A loop tyrosine, flanked by a proline and a leucine, stood out in the site where an antibody Fv was modelled against a HIRAN domain-containing protein from Clostridia. Every structure and binding outcome here came from computation, and none from experiment.

Target sequence: MDSIYFAITGLNNYYSSKILKPGMIVKLEKDYNNDYDDEAIAVTLPYLGKVGYVANSVGTVPRGCYSAGRLYDKFGSYAYAAVKFVGKDFAIAEFLEDDFIKITIKFKLKEKRRKKHKNKA

Starting Fv: VH: EVQLVQSGAEVKKPGASVKVSCKASGYTDDFSSMHWVRQAPGQGLEWIGGIHLLAGNKYYRRKFQGRVTMTADTSTSTVYMELSSLRSEDTAVYYCARTDVDYTTLTYWIDYWGQGTLVTVSS VL: DVQVTQSPSSLSASVGDRVTITCRSSQSTDDGSSFSFLSWYLHKPGKAPQLLIYDASIRASGVPDRFSGSGSGTDFTLTISSLQPEDFATYYCLQYYNQLYTFGQGTKVEIK

The two are predicted to dock like this:
């Protein structure tokens, strides 16, 4: 299955790109009440809420990335993605399937424990 | 390693306010979330609310909305919970607690706890 | 608000017994069952709560392997395969949902 990438935009309307780092897991939430875009997909983090939106215009969707319109029907109410690249005022993320996200999180947690255990030795 | 040290026990009358402090020692990054949890005598643990240190976002359990205020002073690594309009049923041990929010592993569980602060509200 | 109910409210057991505690949430989310983020805590009088299990099934650092967690959606289980003297305590599940945390009412495990 080919990877699906998308851009996160509008970061400067929230906390800027400084709060994003490669490897972060972001949540995708459909924004059903958006007056400007009926395909709006908000990007959120726990406690921070909205941090940006999935790009959905010709001027903001990079080559090789999906627009919000192309992503909209790939998930129900929520989905997750991993940040891959952080630019000055945008980021690129990879769309994750539910099974893949569980495996990825468990692997990262196992690595975190191995490093912690090794440091004690 | 993170250690959370809370202010000492308080005795208050009904209608008063109490402000409990919680000082974190050790490394605290921008993504930490701080929580307040209480246990009244003979009761279970009850989450009151939390504050995210980076953005200052605050979330309170509905029953405490309007009576609780959580604040943070990042220069002293100290968080505060103020509970107003105290009643006898607010008598409890109050814990501060911390989540090391790690967005790469979606860490939402509470890892670290303070020693607790007894607040006694007596008429 | 989400309601989280534990069962049983208390139990008596002997050292070596297998103990099972259940936690049921009033709120299930279709995609959020993966991220309902249910954790288990041990609490003894005069001490702070101690994390045992997070993300429903992952043991916290230093927690013995006799503790295990399972479940998804609205139904979760904590199992102690062989109860030890230090395990007599009150156990709580904790659910994160929609920026809020909700504890179960607790399960007191007492020596028989």
């Amino acid at each position: 299955m080919d990877s699906i990438y998308f851009a996160i935009t509008g970061l400067n309307n929230y906390y800027s790109s400084k709060i994003l780092k490669p490897g972060m897991i972001v949540k995708l939430e459909k924004d059903y009440n958006n007056d400007y875009d009926d395909e709006a997909i908000a990007v959120t983090l726990p406690y921070l809420g909205k941090v940006g939106y999935v790009a959905n215009s010709v001027g903001t969707v990079p080559r090789g990335c999906y627009s919000a319109g192309r992503l909209y029907d790939k998930f129900g109410s929520y989905a997750y993605a991993a940040v891959k690249f952080v630019g000055k005022d945008f980021a690129i993320a990879e769309f994750l399937e539910d099974d893949f996200i569980k495996i990825t999180i468990k692997f990262k947690l196992k690595e975190k424990r191995r490093k912690k255990h090794k440091n004690k030795a | 390693e993170v250690q959370l040290v809370q202010s000492g026990a308080e005795v208050k009358k009904p209608g008063a306010s109490v402000k409990v402090s919680c000082k974190a020692s050790g490394y605290t990054d921008d993504f930490s979330s701080m929580h307040w949890v209480r246990q009244a005598p003979g009761q279970g643990l009850e989450w009151i609310g939390g504050i995210h240190l980076l953005a200052g976002n605050k979330y309170y359990r509905r029953k405490f909305q309007g009576r609780v205020t959580m604040t943070a002073d990042t220069s002293t690594s100290t968080v505060y919970m103020e509970l107003s309009s105290l009643r006898s049923e607010d008598t409890a041990v109050y814990y501060c607690a911390r989540t090391d929010v790690d967005y790469t592993t979606l860490t939402y569980w509470i890892d670290y706890w303070g020693q607790g602060t007894l607040v006694t509200v007596s008429s | 608000d989400v309601q989280v109910t534990q069962s049983p409210s208390s139990l008596s057991a002997s050292v070596g017994d297998r103990v099972t505690i259940t936690c049921r949430s009033s709120q299930s989310t279709d995609d959020g069952s993966s991220f309902s983020f249910l954790s288990w805590y041990l609490h003894k009088p005069g001490k702070a709560p101690q994390l045992l299990i997070y993300d429903a099934s992952i043991r916290a650092s230093g927690v013995p392997d006799r503790f295990s967690g399972s479940g998804s959606g609205t139904d979760f289980t904590l199992t102690i395969s062989s109860l030890q003297p230090e395990d007599f305590a009150t156990y709580y599940c904790l659910q994160y949902y929609n920026q809020l945390y909700t504890f179960g009412q607790g399960t007191k495990v007492e020596i028989k």

Binder residues carry the prefix H: (heavy chain) or L: (light chain), target residues carry none, and numbering is sequential along each chain. In the starting model that tyrosine, Y47, touched both chains, while CDR-H2 also reached Y15 and I19, and CDR-H3 lay across M24, I25 and P46. Each mutant was built on, and compared with, the best design so far, called the working design.

H:V101Y, in CDR-H3, was predicted to strengthen binding. The valine had rested against Y47, whereas the tyrosine only grazed M24 and L45. The pose shifted: H:N57 and H:Y59 lost their hydrogen bonds to the Y47 backbone, but Y47 now met H:H35 and bonded to the backbone of H:G50 and H:I51. The benefit probably came from this reseating more than from the new ring's own contacts. The mutant became the working design.

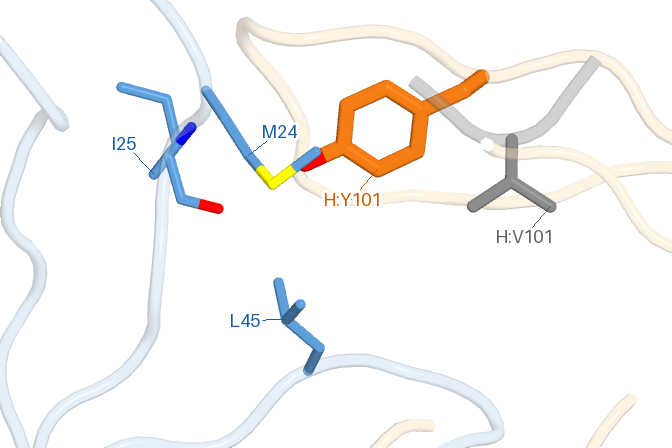
H:V101Y near M24, I25 and L45, with the old binder laid onto the new pose, the old side chain gray, the new one orange and target residues blue. In every panel, a dashed line is a polar contact in that particular model; only those that persist from model to model count as bonds in the text.

With H:A55L+H:Y108K, the binder was expected to bind far less readily. The CDR-H2 alanine had touched Y15, and the CDR-H3 tyrosine had lain against P46. The mutant could not be placed reliably, so its contacts offered no explanation. Trading a ring for a charge beside proline may have been costly, but the swaps were not separated. Both were dropped.

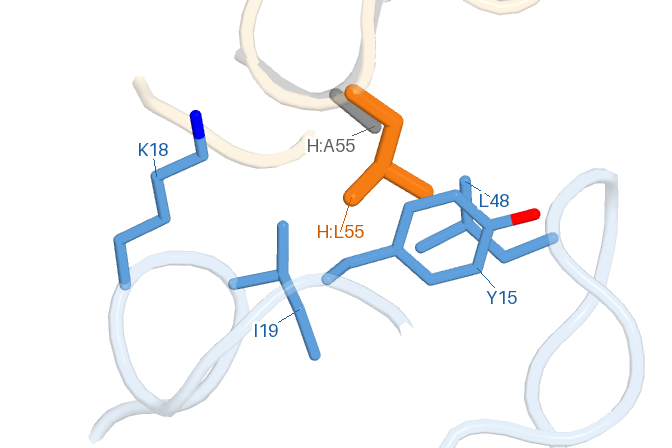
H:A55L laid onto the earlier design's pose, beside Y15, K18, I19 and L48.

For H:Y59F, in CDR-H2, the computed verdict was neutral. Phenylalanine leaned on Y47 as tyrosine had, suggesting that the hydroxyl added little in this pose. The working design kept its tyrosine.

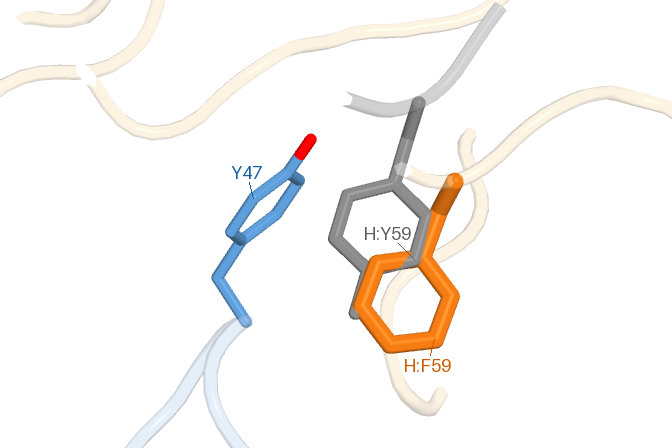
H:Y59F beside Y47.

The H:L106M+L:F35L mutant's modelled engagement with the target remained steady. In CDR-H3, methionine kept the leucine's contacts with I25, P46 and Y80, as suits a flexible nonpolar chain of similar size. In CDR-L1, leucine gave up the phenylalanine's hold on K27, T44, L45 and P46. A new bond from H:Y59 to the Y47 backbone and a contact between H:Y101 and P46 may have compensated. Neither swap was retained.

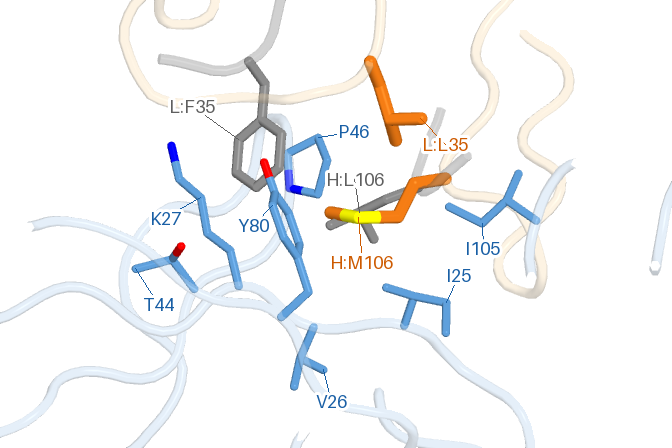
H:L106M+L:F35L among I25, K27, T44, P46 and Y80.

H:L106P was predicted to weaken binding. Proline still touched I25 and Y80 and reached I105, but left P46. As the pose moved, L:D31 formed a salt bridge with K27, while the backbone bonds from H:I51 to Y47 and from L:G32 to K27 disappeared. A short residue that constrains the backbone probably fitted this nonpolar patch less well, and leucine stayed.

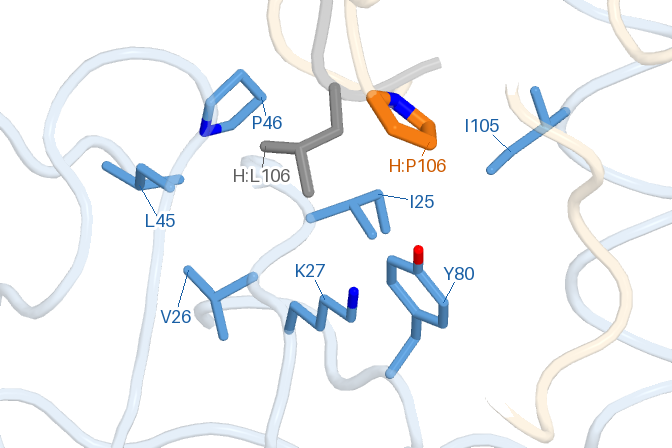
H:L106P with I25, P46, Y80 and I105.

Carrying H:T104G, the binder bound less readily in the prediction. This CDR-H3 threonine had only brushed the target's T104 and I105, and glycine brushed I25 and K108, so direct contacts explained little. Glycine may have loosened the loop, since the pose changed and both H:G50 and H:I51 lost their bonds to Y47. The swap was set aside.

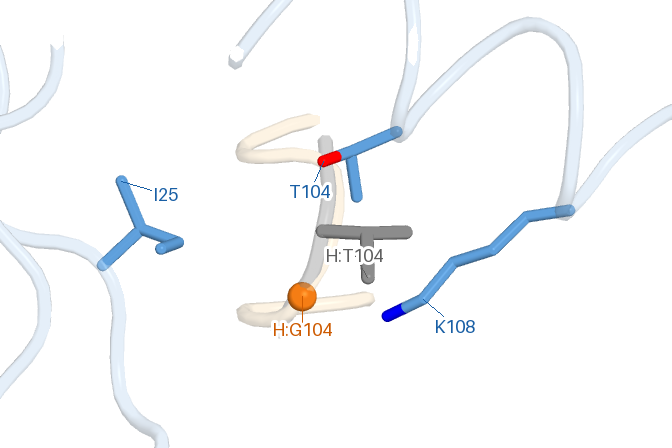
H:T104G near the target's I25, T104 and K108.

For H:D100E+L:Y96F, the computed verdict was a gain. In CDR-L3, phenylalanine kept the ring against Y47 but gave up the tyrosine's hydrogen bond to its backbone. Neither acidic residue at the CDR-H3 position made lasting contact with the target, although neighbouring H:Y101 settled onto P46. The hydroxyl thus seemed dispensable, but neither swap could be credited alone. Both entered the working design.

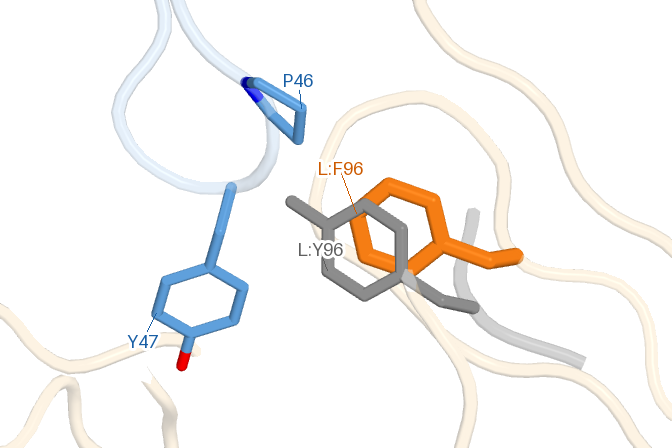
L:Y96F beside P46 and Y47.

The L:F96I mutant's predicted engagement faded sharply. Unlike phenylalanine, isoleucine held no stable contact with Y47. The bonds from H:G50 and H:I51 to Y47 also went, as did the contact between H:F31 and I19. Hydrophobicity alone appeared insufficient here, and the reach and flat face of an aromatic ring probably helped keep Y47 seated. Phenylalanine was retained.

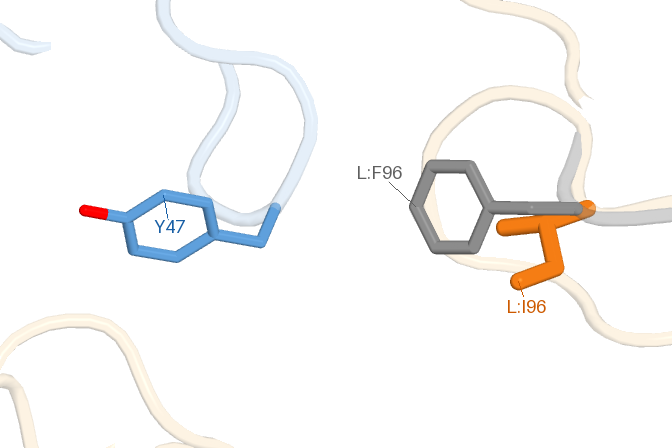
L:F96I beside Y47.

H:A55Y was expected to leave binding essentially unchanged. Alanine had touched only Y15, while tyrosine extended to I19 and L48 as well. However, H:L54 came away from K18 and I19, and H:N57 no longer lay against Y15. The position seemed to have room for a large residue, though at its neighbours' expense. Alanine remained.

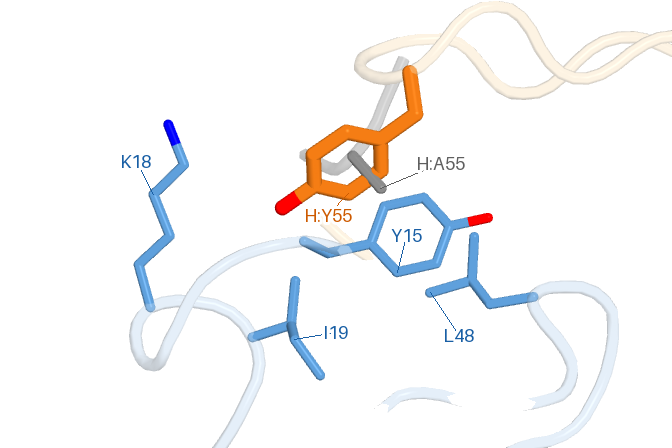
H:A55Y among Y15, K18, I19 and L48.

With H:Y103D+L:D55F, the binder was predicted to bind less readily. The CDR-H3 tyrosine had covered K21, G23 and M24, hydrogen-bonded to K21 and paired backbone to backbone with I25. Aspartate merely skimmed G23, M24 and I25, and the shifted pose lost the H:G50 and H:I51 bonds to Y47. In CDR-L2, only a faint contact with L109 was forfeited. Removing the tyrosine was therefore the likelier cause, although it was not tested alone. The pair was discarded.

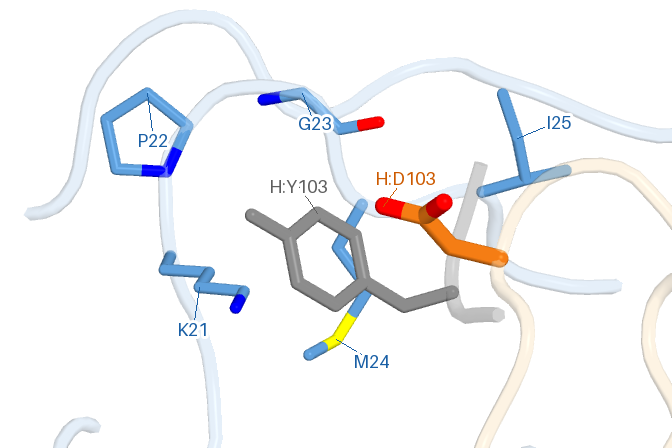
H:Y103D along K21, P22, G23, M24 and I25.

The computed verdict on H:F31L, in CDR-H1, was a gain. Leucine preserved the contacts with I19 and K21 and lost the one with M24. A smaller aliphatic group may have fitted more comfortably beside I19 and the lysine's hydrocarbon stem, but the contacts did not account for the improvement. The swap was carried forward.

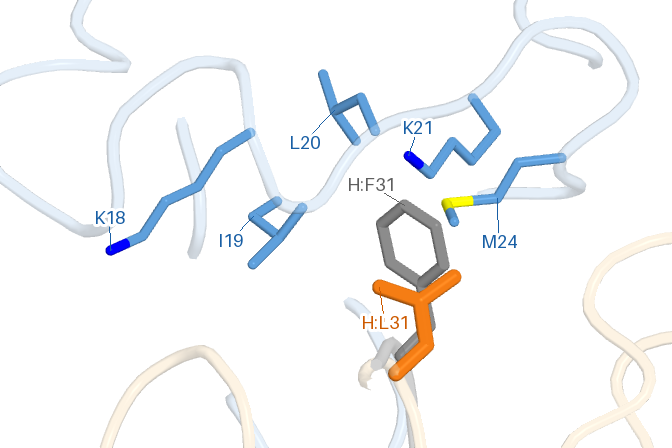
H:F31L near K18, I19, K21 and M24.

The H:D111A mutant's engagement was predicted to hold steady. Neither aspartate nor alanine, at the base of CDR-H3, made persistent contact with the target, so the charge there appeared unimportant. The working design was left as it was.

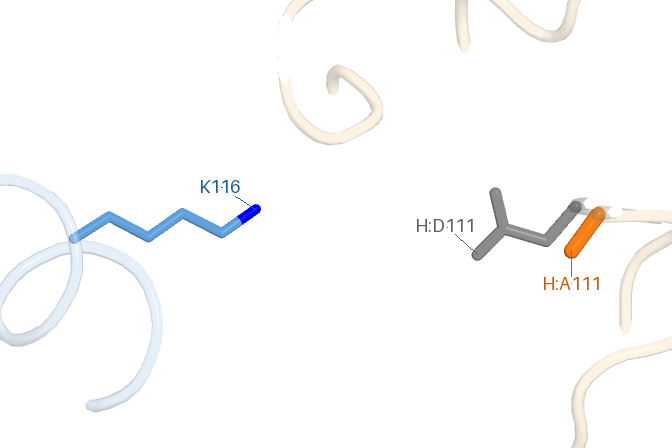
H:D111A shown with K116.

H:D102Y+H:L106F, both in CDR-H3, was predicted to weaken binding severely. Yet each residue gained contacts: tyrosine lay against K112 and hydrogen-bonded to it, where aspartate had had no steady partner, and phenylalanine added V26 and K27 to I25, P46 and Y80. The pose shifted, breaking the bond from H:I51 to Y47 and taking L:G32 and L:F35 off K27, which paired with L:D31 instead. One or both rings may have pushed the binder out of its better seat. Neither was kept.

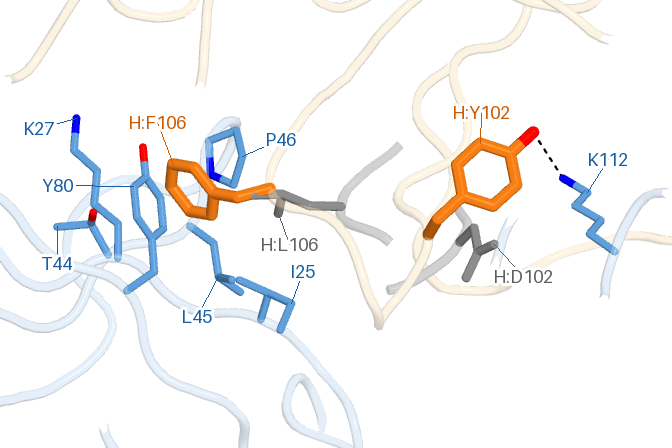
H:D102Y+H:L106F with I25, K27, P46, Y80 and K112.

Bearing H:N57K+H:D111Q, the binder was expected to bind more readily. In CDR-H2, lysine lost the asparagine's hydrogen bond to Y15 but still touched that residue, kept the backbone bond to Y47 and now also lay against Y47. H:A55 reached L48 and H:Y59 bonded to the Y47 backbone, while H:Y108 left Y47. Glutamine, like the aspartate before it, had no stable target contact. A long lysine stem suits aromatic neighbours, making it the more plausible contributor, though it was not isolated. Both swaps joined the working design.

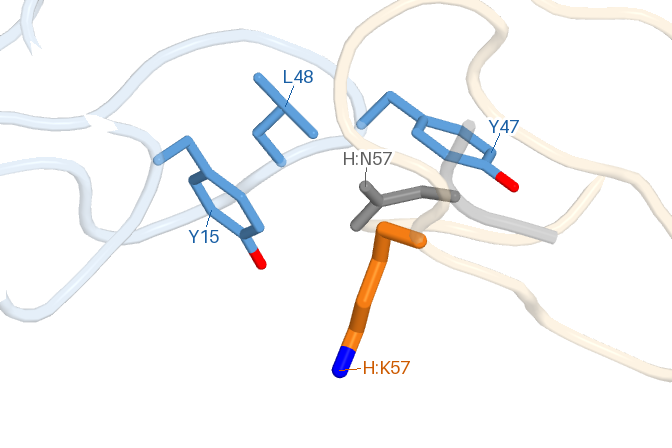
H:N57K among Y15, Y47 and L48.

For H:Y59W+L:G32I, the computed verdict was a loss. Tryptophan stayed against Y47 without the tyrosine's bond to its backbone, and H:K57 lost its hold on Y47. In CDR-L1, isoleucine only glanced off K27 and Y80, and the glycine's backbone bond to K27 passed to L:S33. Added bulk at either position could have been responsible, and the pair was not adopted.

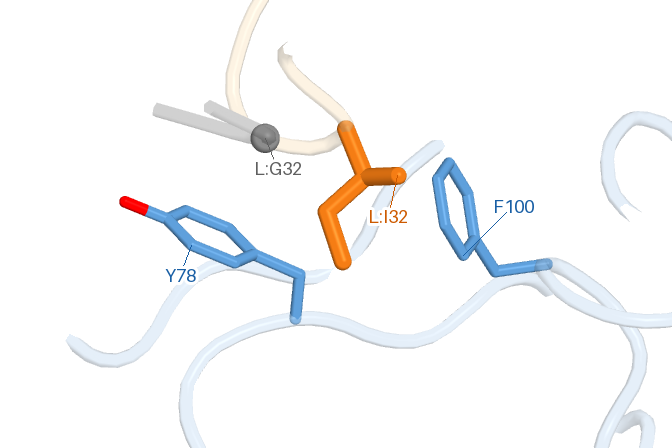
L:G32I near Y78 and F100.

The best design overall was H:F31L+H:N57K+H:D100E+H:V101Y+H:D111Q+L:Y96F. It was predicted to bind far better than the starting Fv, and its interface was modelled with confidence.

Final Fv: VH: EVQLVQSGAEVKKPGASVKVSCKASGYTDDLSSMHWVRQAPGQGLEWIGGIHLLAGKKYYRRKFQGRVTMTADTSTSTVYMELSSLRSEDTAVYYCARTEYDYTTLTYWIQYWGQGTLVTVSS VL: DVQVTQSPSSLSASVGDRVTITCRSSQSTDDGSSFSFLSWYLHKPGKAPQLLIYDASIRASGVPDRFSGSGSGTDFTLTISSLQPEDFATYYCLQFYNQLYTFGQGTKVEIK

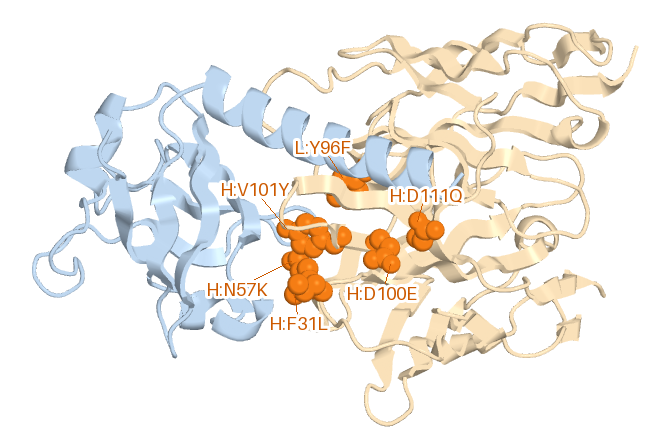
The whole final complex, with the target pale blue, the binder pale orange and side chains that differ from the start as orange spheres.

Taken together, the predictions favored a binder that enclosed Y47, with backbone hydrogen bonds from H:G50 and H:I51 and an aromatic ring at L:96. That seating arrived with tyrosine at H:101, and most of the poorer mutants lost at least one of those bonds. Around Y47, H:59 accepted tyrosine or phenylalanine, and lysine at H:57 spanned Y15 and Y47 as part of a favorable pair. Farther out, the models favored leucine at H:31 against I19 and K21, tyrosine at H:103 along the stretch from K21 to I25, and a flexible, medium-sized nonpolar residue at H:106 against I25, P46 and Y80. H:55 tolerated alanine or tyrosine, and H:111 needed no charge.

The predictions argued against isoleucine at L:96, glycine at H:104 and proline at H:106. With less certainty, because the swaps came in pairs, they also disfavored charged replacements for H:Y103 and H:Y108, and extra bulk at H:59, H:102, H:106 or L:32. New contacts at the margins appeared to count for less than keeping Y47 seated.